# Design review: a nanobody against a Streptomyces anti-sigma factor antagonist

The target was an anti-sigma factor antagonist from an unclassified Streptomyces.

Target sequence: MLRVTGELDHYTGPVLRQATEAALLDRGAGTVADLSGVQYCDSTGITVIINAHHRAEAIGTAFVIADSSPTMAELFKVLGLDQFLTCYPTVREAVAALTA

Starting nanobody, numbered sequentially along the chain: QVQLVETGGGLVQPGGSLRLSCAASGFTFSEHFLGWARQVPGKGLEWVSYIAADGAALYQDSVKGRFTISRDNAKSTVYLQMNSLKPEDTAVYYCATDSGFRGPGSAGLSWGQGTQVTVSS

Predicted starting complex, target first:
């Protein structure tokens, strides 16, 4: 489980990238990125998420988004990223999908 | 002021290829992701591909293996190489970036003017 809170931007991007890499390598079954606590996201934050998706594909593990925040859900829809990434409305649903 | 200018559209036969270019200005190009979307007549807007700041790419399933997105940060340009074109690829193709996006209530994209791609015998 990777829980993200506060800001996803170029100031926090390097820390988030390292945490995401560690989570993907630690979990062979898959990683849930919980974005429900994210209040701000810019292009650096989006880049980290895209790279996590590709890294997961490369090593053969699942990477999914849990996004109960109306703000982040709407952002992904406006940008069309929900057409490329696997998203669930809640962490519970995301975990259920990975363990099914 | 953000500007995106698409070029490279045209008429091509099925099985043919085109390369679209999007020249960008007015923002720090190397720090932003960019994407291509297309508008098929009579249908809604469909996202085709994204490229992250570091070059990582996403593709819609219907174009995987046929289209390649790339960027040249020195030229502030993103490209979409379209191979094995099909009539259903006929659309106006738009380039977009999140040049000013910030969190809640500020979702927005900067768009180019579009370039027409027509795949027809």
């Amino acid at each position: 489980m990777l829980r993200v809170t506060g800001e996803l931007d170029h100031y926090t991007g390097p820390v988030l990238r390292q945490a995401t890499e560690a989570a993907l390598l630690d979990r062979g079954a898959g990683t849930v990125a919980d974005l429900s606590g994210v209040q701000y996201c810019d292009s650096t934050g989006i880049t980290v998420i895209i790279n996590a998706h590709h890294r997961a594909e490369a090593i053969g593990t699942a990477f999914v988004i849990a996004d109960s925040s109306p703000t982040m859900a709407e952002l992904f829809k406006v940008l069309g990223l929900d057409q490329f990434l696997t998203c669930y409305p809640t962490v519970r649903e995301a975990v259920a999908a990975l363990t099914a | 002021q953000v500007q995106l200018v698409e070029t490279g559209g045209g008429l091509v036969q099925p099985g043919g290829s085109l390369r679209l270019s999007c020249a960008a200005s007015g923002f720090t190009f190397s720090e932003h992701f960019l994407g291509w979307a297309r508008q098929v007549p009579g249908k809604g807007l469909e996202w085709v591909s994204y490229i992250a700041a570091d070059g990582a790419a996403l593709y819609q399933d219907s174009v995987k293996g046929r289209f390649t997105i790339s960027r040249d940060n020195a030229k502030s340009t993103v490209y979409l190489q379209m191979n094995s074109l099909k009539p259903e690829d006929t659309a106006v193709y738009y380039c977009a970036t999140d040049s000013g996006f910030r969190g809640p209530g500020s979702a927005g994209l900067s768009w180019g003017q579009g370039t027409q791609v027509t795949v027809s015998s």

All structures were generated by modelling, and their effects on binding were computed rather than measured.

## 1. Positions 54 and 101

Replacing D with N at position 54 and F with K at position 101 weakened predicted binding, so the starting design remained the incumbent. Binder D54 had hydrogen-bonded to target N51, while F101 in CDR3 had rested against target C41 and L75. The variant could not be placed reliably. A charge beside those nonpolar residues may have been unfavorable, but neither replacement was tested alone.

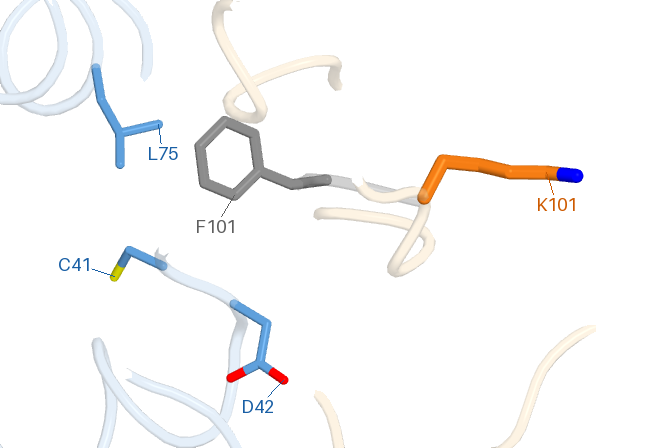
F to K at position 101, overlaid on the earlier pose, with the old side chain gray, the new one orange and target C41, D42 and L75 blue. Dashes in these pictures mark polar contacts in a single prediction; the text follows the consensus of the predictions, so the two can differ.

## 2. Positions 33 and 101

F to L at both positions 33 and 101 left the ranking about level and was not adopted. In CDR1, F33 had touched target S43, I46 and L79, whereas L33 reached only I46. Binder L101 kept target L75 but lost C41. The smaller hydrophobic side chains apparently sufficed despite their shorter reach.

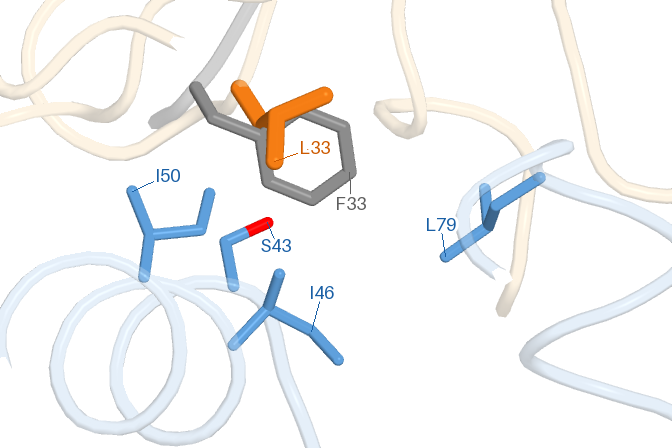
F to L at position 33, beside target S43, I46, I50 and L79.

## 3. Positions 50 and 58

With Y to K at position 50 and L to M at position 58, the modelled interface deteriorated sharply, and the pair was dropped. Binder Y50 had hydrogen-bonded to the target's L79 backbone and lain against L79, L81 and F84, while binder L58 had met target I50 and F84. No dependable pose emerged. Lysine in this hydrophobic patch was a plausible cause, although methionine may have contributed.

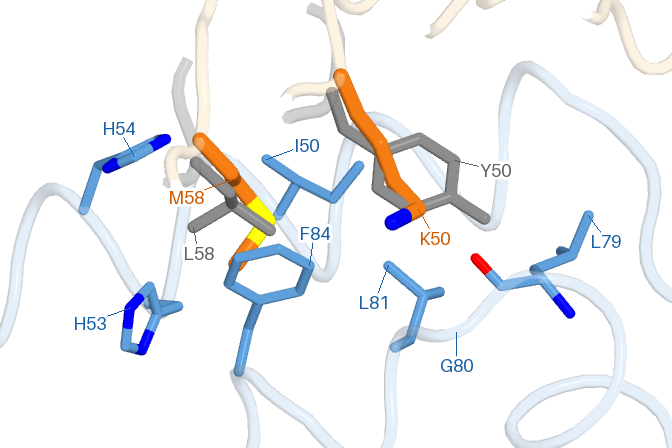
Y to K at position 50 and L to M at position 58, near target I50, L79, L81 and F84.

## 4. Positions 32 and 101

H to T at position 32 with F to L at position 101 was predicted to be harmless, though it did not displace the incumbent. Either residue at 32 only grazed target S43. Binder L101 had no persistent contact, but binder W47 gained a backbone hydrogen bond to target Q83, and binder K64 a salt bridge with target E57. These gains may have offset the loss.

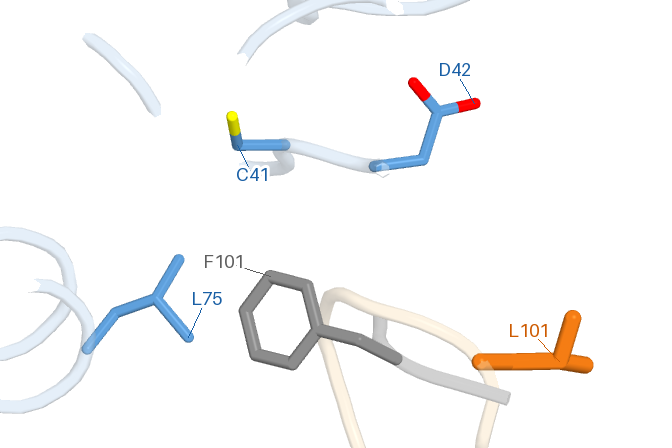
F to L at position 101, with target C41, D42 and L75.

## 5. Positions 32 and 101

Pairing H to T at position 32 with F to W at position 101 made little difference to predicted binding, and the incumbent stayed. T32 remained peripheral, and the larger W101 ring added target D42 to C41 and L75. Elsewhere, binder D54 gained contact with target T47, while D98 lost a hydrogen bond to target S43 and R102 its packing against target Y40, suggesting an even trade.

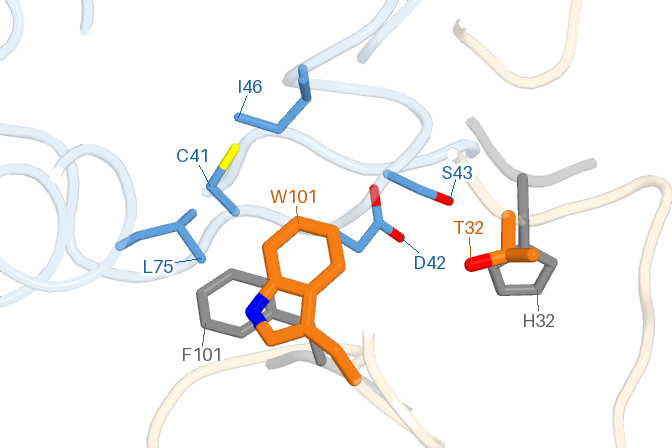
F to W at position 101 and H to T at position 32, near target C41, D42, S43 and L75.

## 6. Position 101

On its own, F to L at position 101 ranked about the same as the incumbent and was not kept. The leucine touched target L79 in place of C41 and L75. Together with the earlier steps, this suggested that the position did not need an aromatic ring.

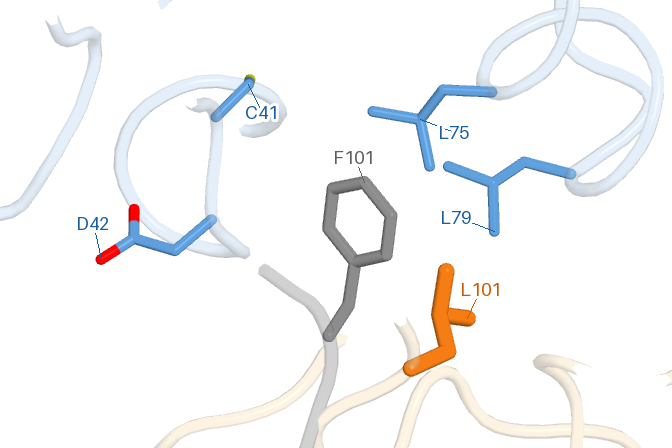
F to L at position 101, among target C41, D42, L75 and L79.

## 7. Positions 33 and 56

Predicted binding was stronger after F to I at position 33 and A to Q at position 56, and this variant became the incumbent. Binder I33 gave up target L79, retained S43 and I46, and made a backbone hydrogen bond to S43. Binder Q56 lay against target N51 and H54, which alanine had scarcely reached.

The backbones of binder A53 and G105 also gained hydrogen bonds to target T47 and E74, respectively, and R102 formed a salt bridge with target E7. Less bulk at 33 may have let the loops settle closer, but this step did not separate the two replacements.

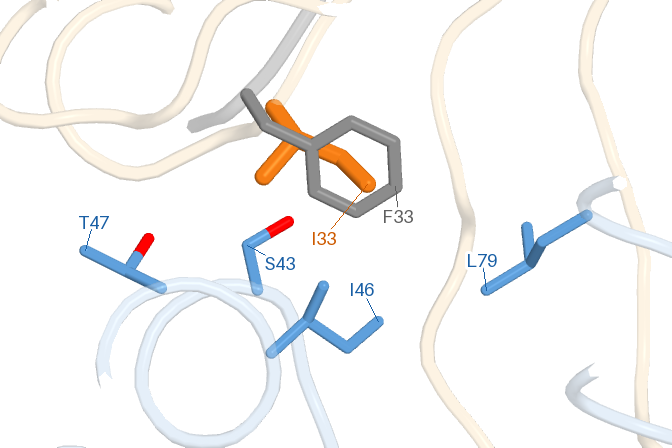
F to I at position 33, beside target S43, I46, T47 and L79.

## 8. Position 50

Y to W at position 50 improved the modelled interface and was carried forward. Tryptophan preserved the hydrogen bond to the target's L79 backbone and the packing against L79 and F84, though not L81. Its broad ring, which carries a hydrogen-bond donor, probably suited a nonpolar patch with an accessible carbonyl.

Binder W47 gained a hydrogen bond to the target's V78 backbone, and A53 and D98 settled against target T47 and S43, respectively. Binder Q56 lost target N51, and G105 lost its bond to target E74.

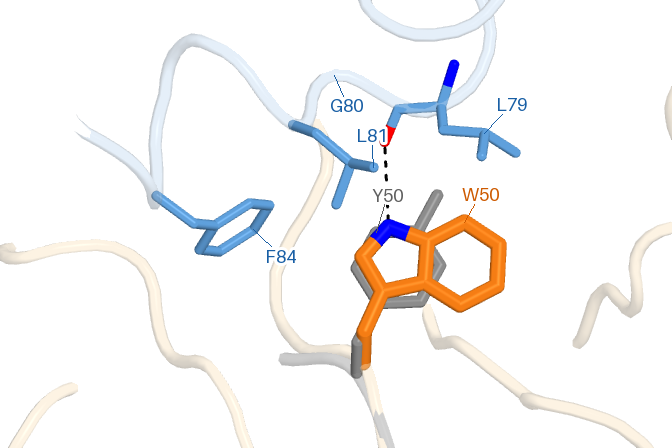
Y to W at position 50, against target L79, G80, L81 and F84.

## 9. Positions 33, 50, 54 and 101

This step combined I to G at position 33, W to L at position 50, D to L at position 54 and F to D at position 101, and it ranked far worse. The variant had no credible pose and was discarded. It removed side chains that had covered target I46, L79 and F84 and bonded to N51, and it put an acid where F101 had met target E74 and L75. Lost packing and charge repulsion were both possible causes.

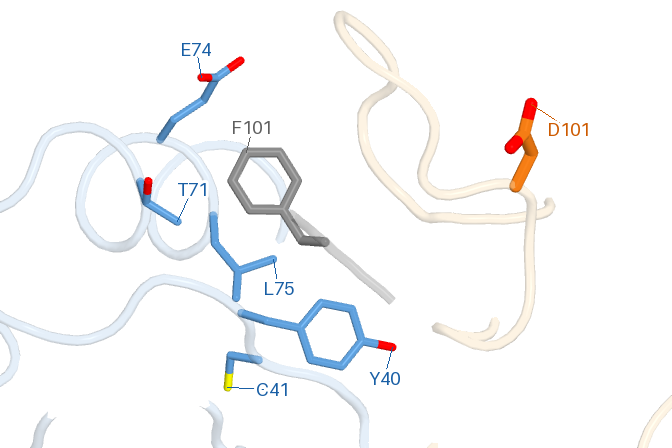
F to D at position 101, overlaid on the earlier pose near target C41, T71, E74 and L75.

## 10. Position 98

D to L at position 98 was predicted to be helpful and joined the incumbent. The aspartate had hydrogen-bonded to the side chain and backbone of target S43. Leucine bonded to S43 through its own backbone and packed against target D42 and L75. Nonpolar contact seemed to be worth more here than the bonds of a carboxylate, which is costly to strip of water.

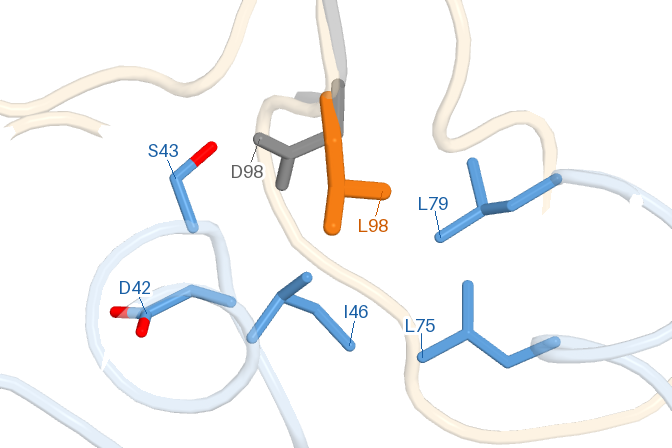
D to L at position 98, with target D42, S43, L75 and L79.

## 11. Positions 33 and 58

I to S at position 33 with L to V at position 58 made predicted binding much weaker, and neither was retained. Binder S33 added hydrogen bonds to target T47 and the S43 backbone, while V58 kept target F84 but lost I50. Binder W50 and L98 picked up target L81 and I46, respectively, and L109 lost target V78. The contacts did not readily explain so large a drop, though both replacements reduced hydrophobic bulk.

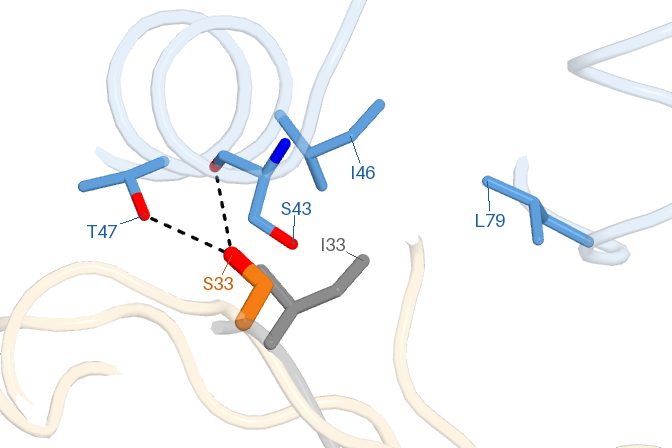
I to S at position 33, near target S43, I46, T47 and L79.

## 12. Position 102

The ranking was essentially unchanged by R to N at position 102, so the incumbent kept arginine. Asparagine still lay against target Y40 but lacked the salt bridge to target E7 and the backbone hydrogen bond to target T71. Those interactions apparently offered little net benefit.

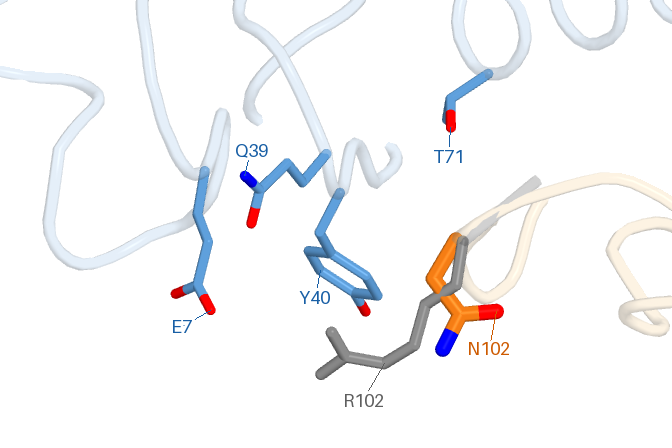
R to N at position 102, with target E7, Q39, Y40 and T71.

## 13. Positions 31, 54, 101 and 102

E to S at position 31, D to N at position 54, F to H at position 101 and R to N at position 102 together ranked better and gave a new incumbent. Binder S31 stayed marginal. N54 kept target T47 but lost the bond to target N51, which Q56 now touched and hydrogen-bonded. Binder L98 gained target L79.

In CDR3, H101 moved to target Y40 and D42, and N102 took over the backbone pairing with target C41 previously made by F101. N102 also hydrogen-bonded to target T71 and the C41 backbone, nestling among Y40, M72 and L75. Since asparagine alone had been neutral, it may have needed the room vacated by phenylalanine, but no single replacement could be credited.

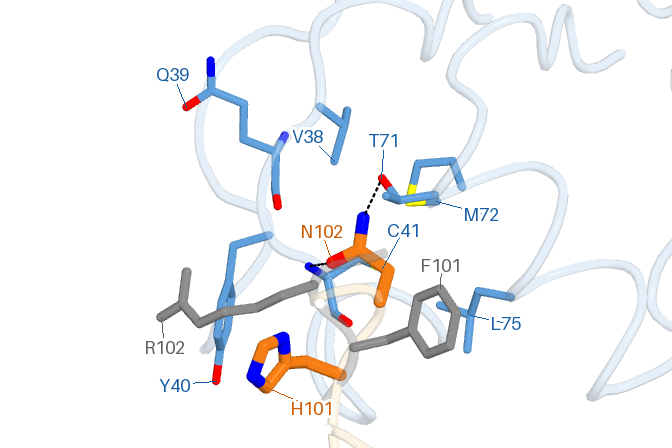
R to N at position 102 and F to H at position 101, among target Y40, C41, T71, M72 and L75.

## 14. Position 33

The reversal I to F at position 33 caused a large deterioration in the modelled interface, so isoleucine stayed. Phenylalanine kept target S43 and I46 and even reached I50. However, binder A53 lost its packing against target T47, L98 lost target L79, and H101 traded target D42 for L75. The ring probably displaced its neighbors, which supported a role for isoleucine in step 7.

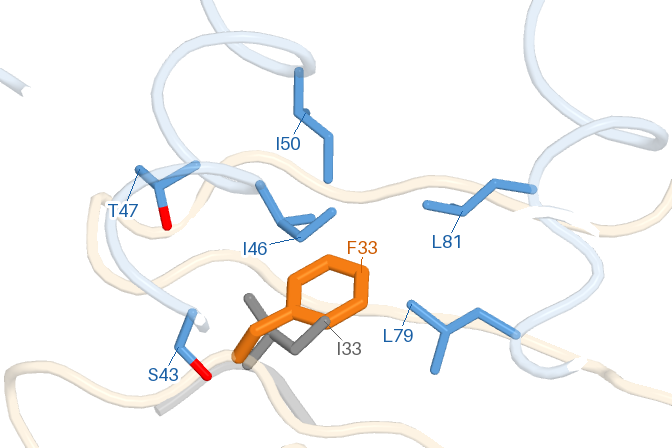
I to F at position 33, beside target S43, I46, T47, I50 and L79.

## 15. Positions 33 and 101

I to L at position 33 with H to Y at position 101 was predicted to be harmful and was set aside. L33 reproduced isoleucine's contacts, but Y101 left target Y40 and D42 without finding a stable partner. Binder H32, W47 and A53 lost packing against target S43, G80 and T47, respectively. Either the altered branching or the larger ring could have disturbed the fit.

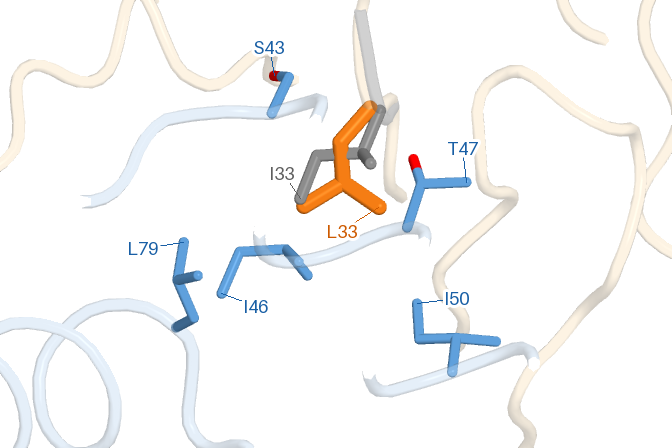
I to L at position 33, with target S43, I46, T47, I50 and L79.

## 16. Position 98

Predicted binding was far weaker after L to D at position 98, and the incumbent stood. Leucine had packed against target D42, L75 and L79, whereas the aspartate variant could not be positioned with confidence. In agreement with step 10, a negative charge appeared ill suited to a site lined by leucines and another acid.

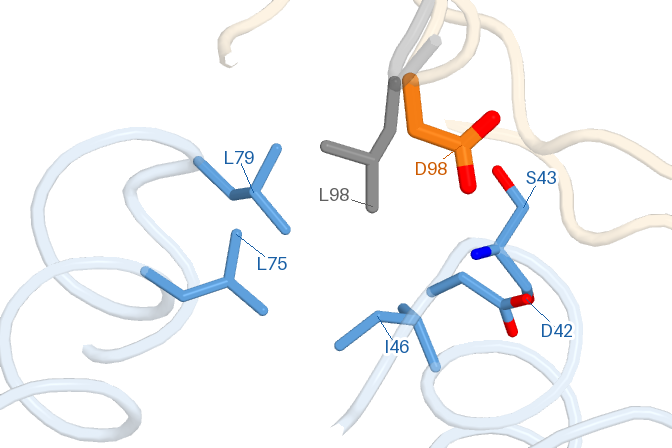
L to D at position 98, overlaid on the earlier pose beside target D42, S43, L75 and L79.

## 17. Position 58

L to A at position 58 ranked far worse and was rejected. Binder L58 had spanned target I50 and F84, and without it no reliable pose was found. A methyl group was presumably too short to fill that space, which suggested that valine had also contributed to the drop in step 11.

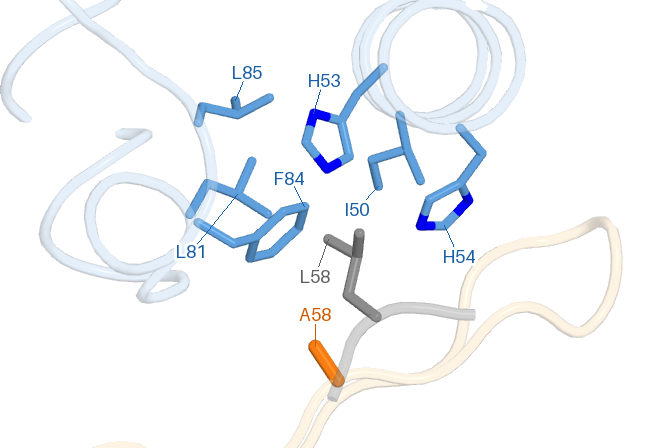
L to A at position 58, near target I50, H54, L81 and F84.

## 18. Position 98

With L to I at position 98, the modelled interface deteriorated, and leucine was retained. Isoleucine held target L75, L79 and the backbone bond to S43, but lost D42. Binder H101 shifted from target Y40 and D42 to C41 and T71, and N102 lost its backbone pairing with target C41. Branching nearer the backbone may have rearranged CDR3.

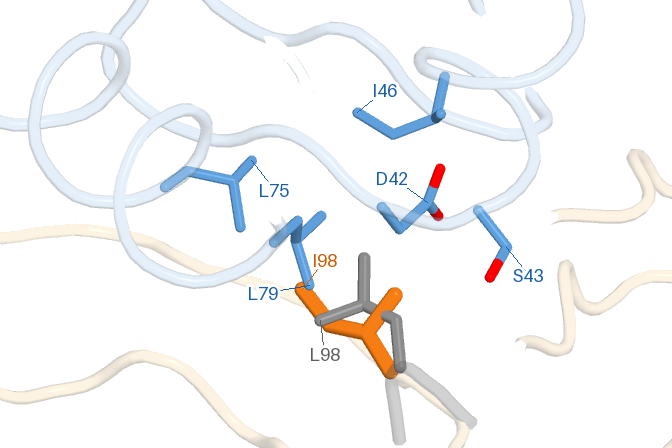
L to I at position 98, among target D42, S43, I46, L75 and L79.

## The final design and what the predictions favored

The best design came from step 13 and ranked far better than the start, carrying the replacements from steps 7, 8, 10 and 13.

Final sequence: QVQLVETGGGLVQPGGSLRLSCAASGFTFSSHILGWARQVPGKGLEWVSWIAANGQALYQDSVKGRFTISRDNAKSTVYLQMNSLKPEDTAVYYCATLSGHNGPGSAGLSWGQGTQVTVSS

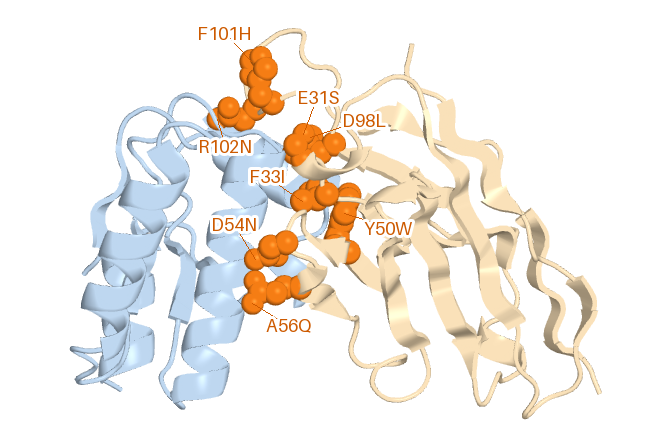
The final complex, with the target pale blue, the binder pale orange and side chains that differ from the start as orange spheres.

The final interface was modelled with confidence, and the predictions favored closely fitted hydrophobic side chains against the target's helices. These were binder I33 against target S43 and I46, W50 against target L79 and F84, L58 between target I50 and F84, and L98 against target D42, L75 and L79. Binder W47 and L109 covered the area around target L79 but were never varied.

Around this core, the favored design used polar residues: Q56 at target N51 and H54, H101 at target Y40 and D42, and N102 bonded to target C41 and T71. These arrived in combinations, so their individual value remained uncertain.

The clearest things to avoid were a return to phenylalanine at 33, alanine at 58, and aspartate or, less severely, isoleucine at 98. Charges at 50 or 101 and very small residues at 33 also fared poorly, though they were tested only alongside other replacements. Overall, the predictions favored side-chain shapes that preserved neighboring contacts over added bulk or extra hydrogen bonds alone.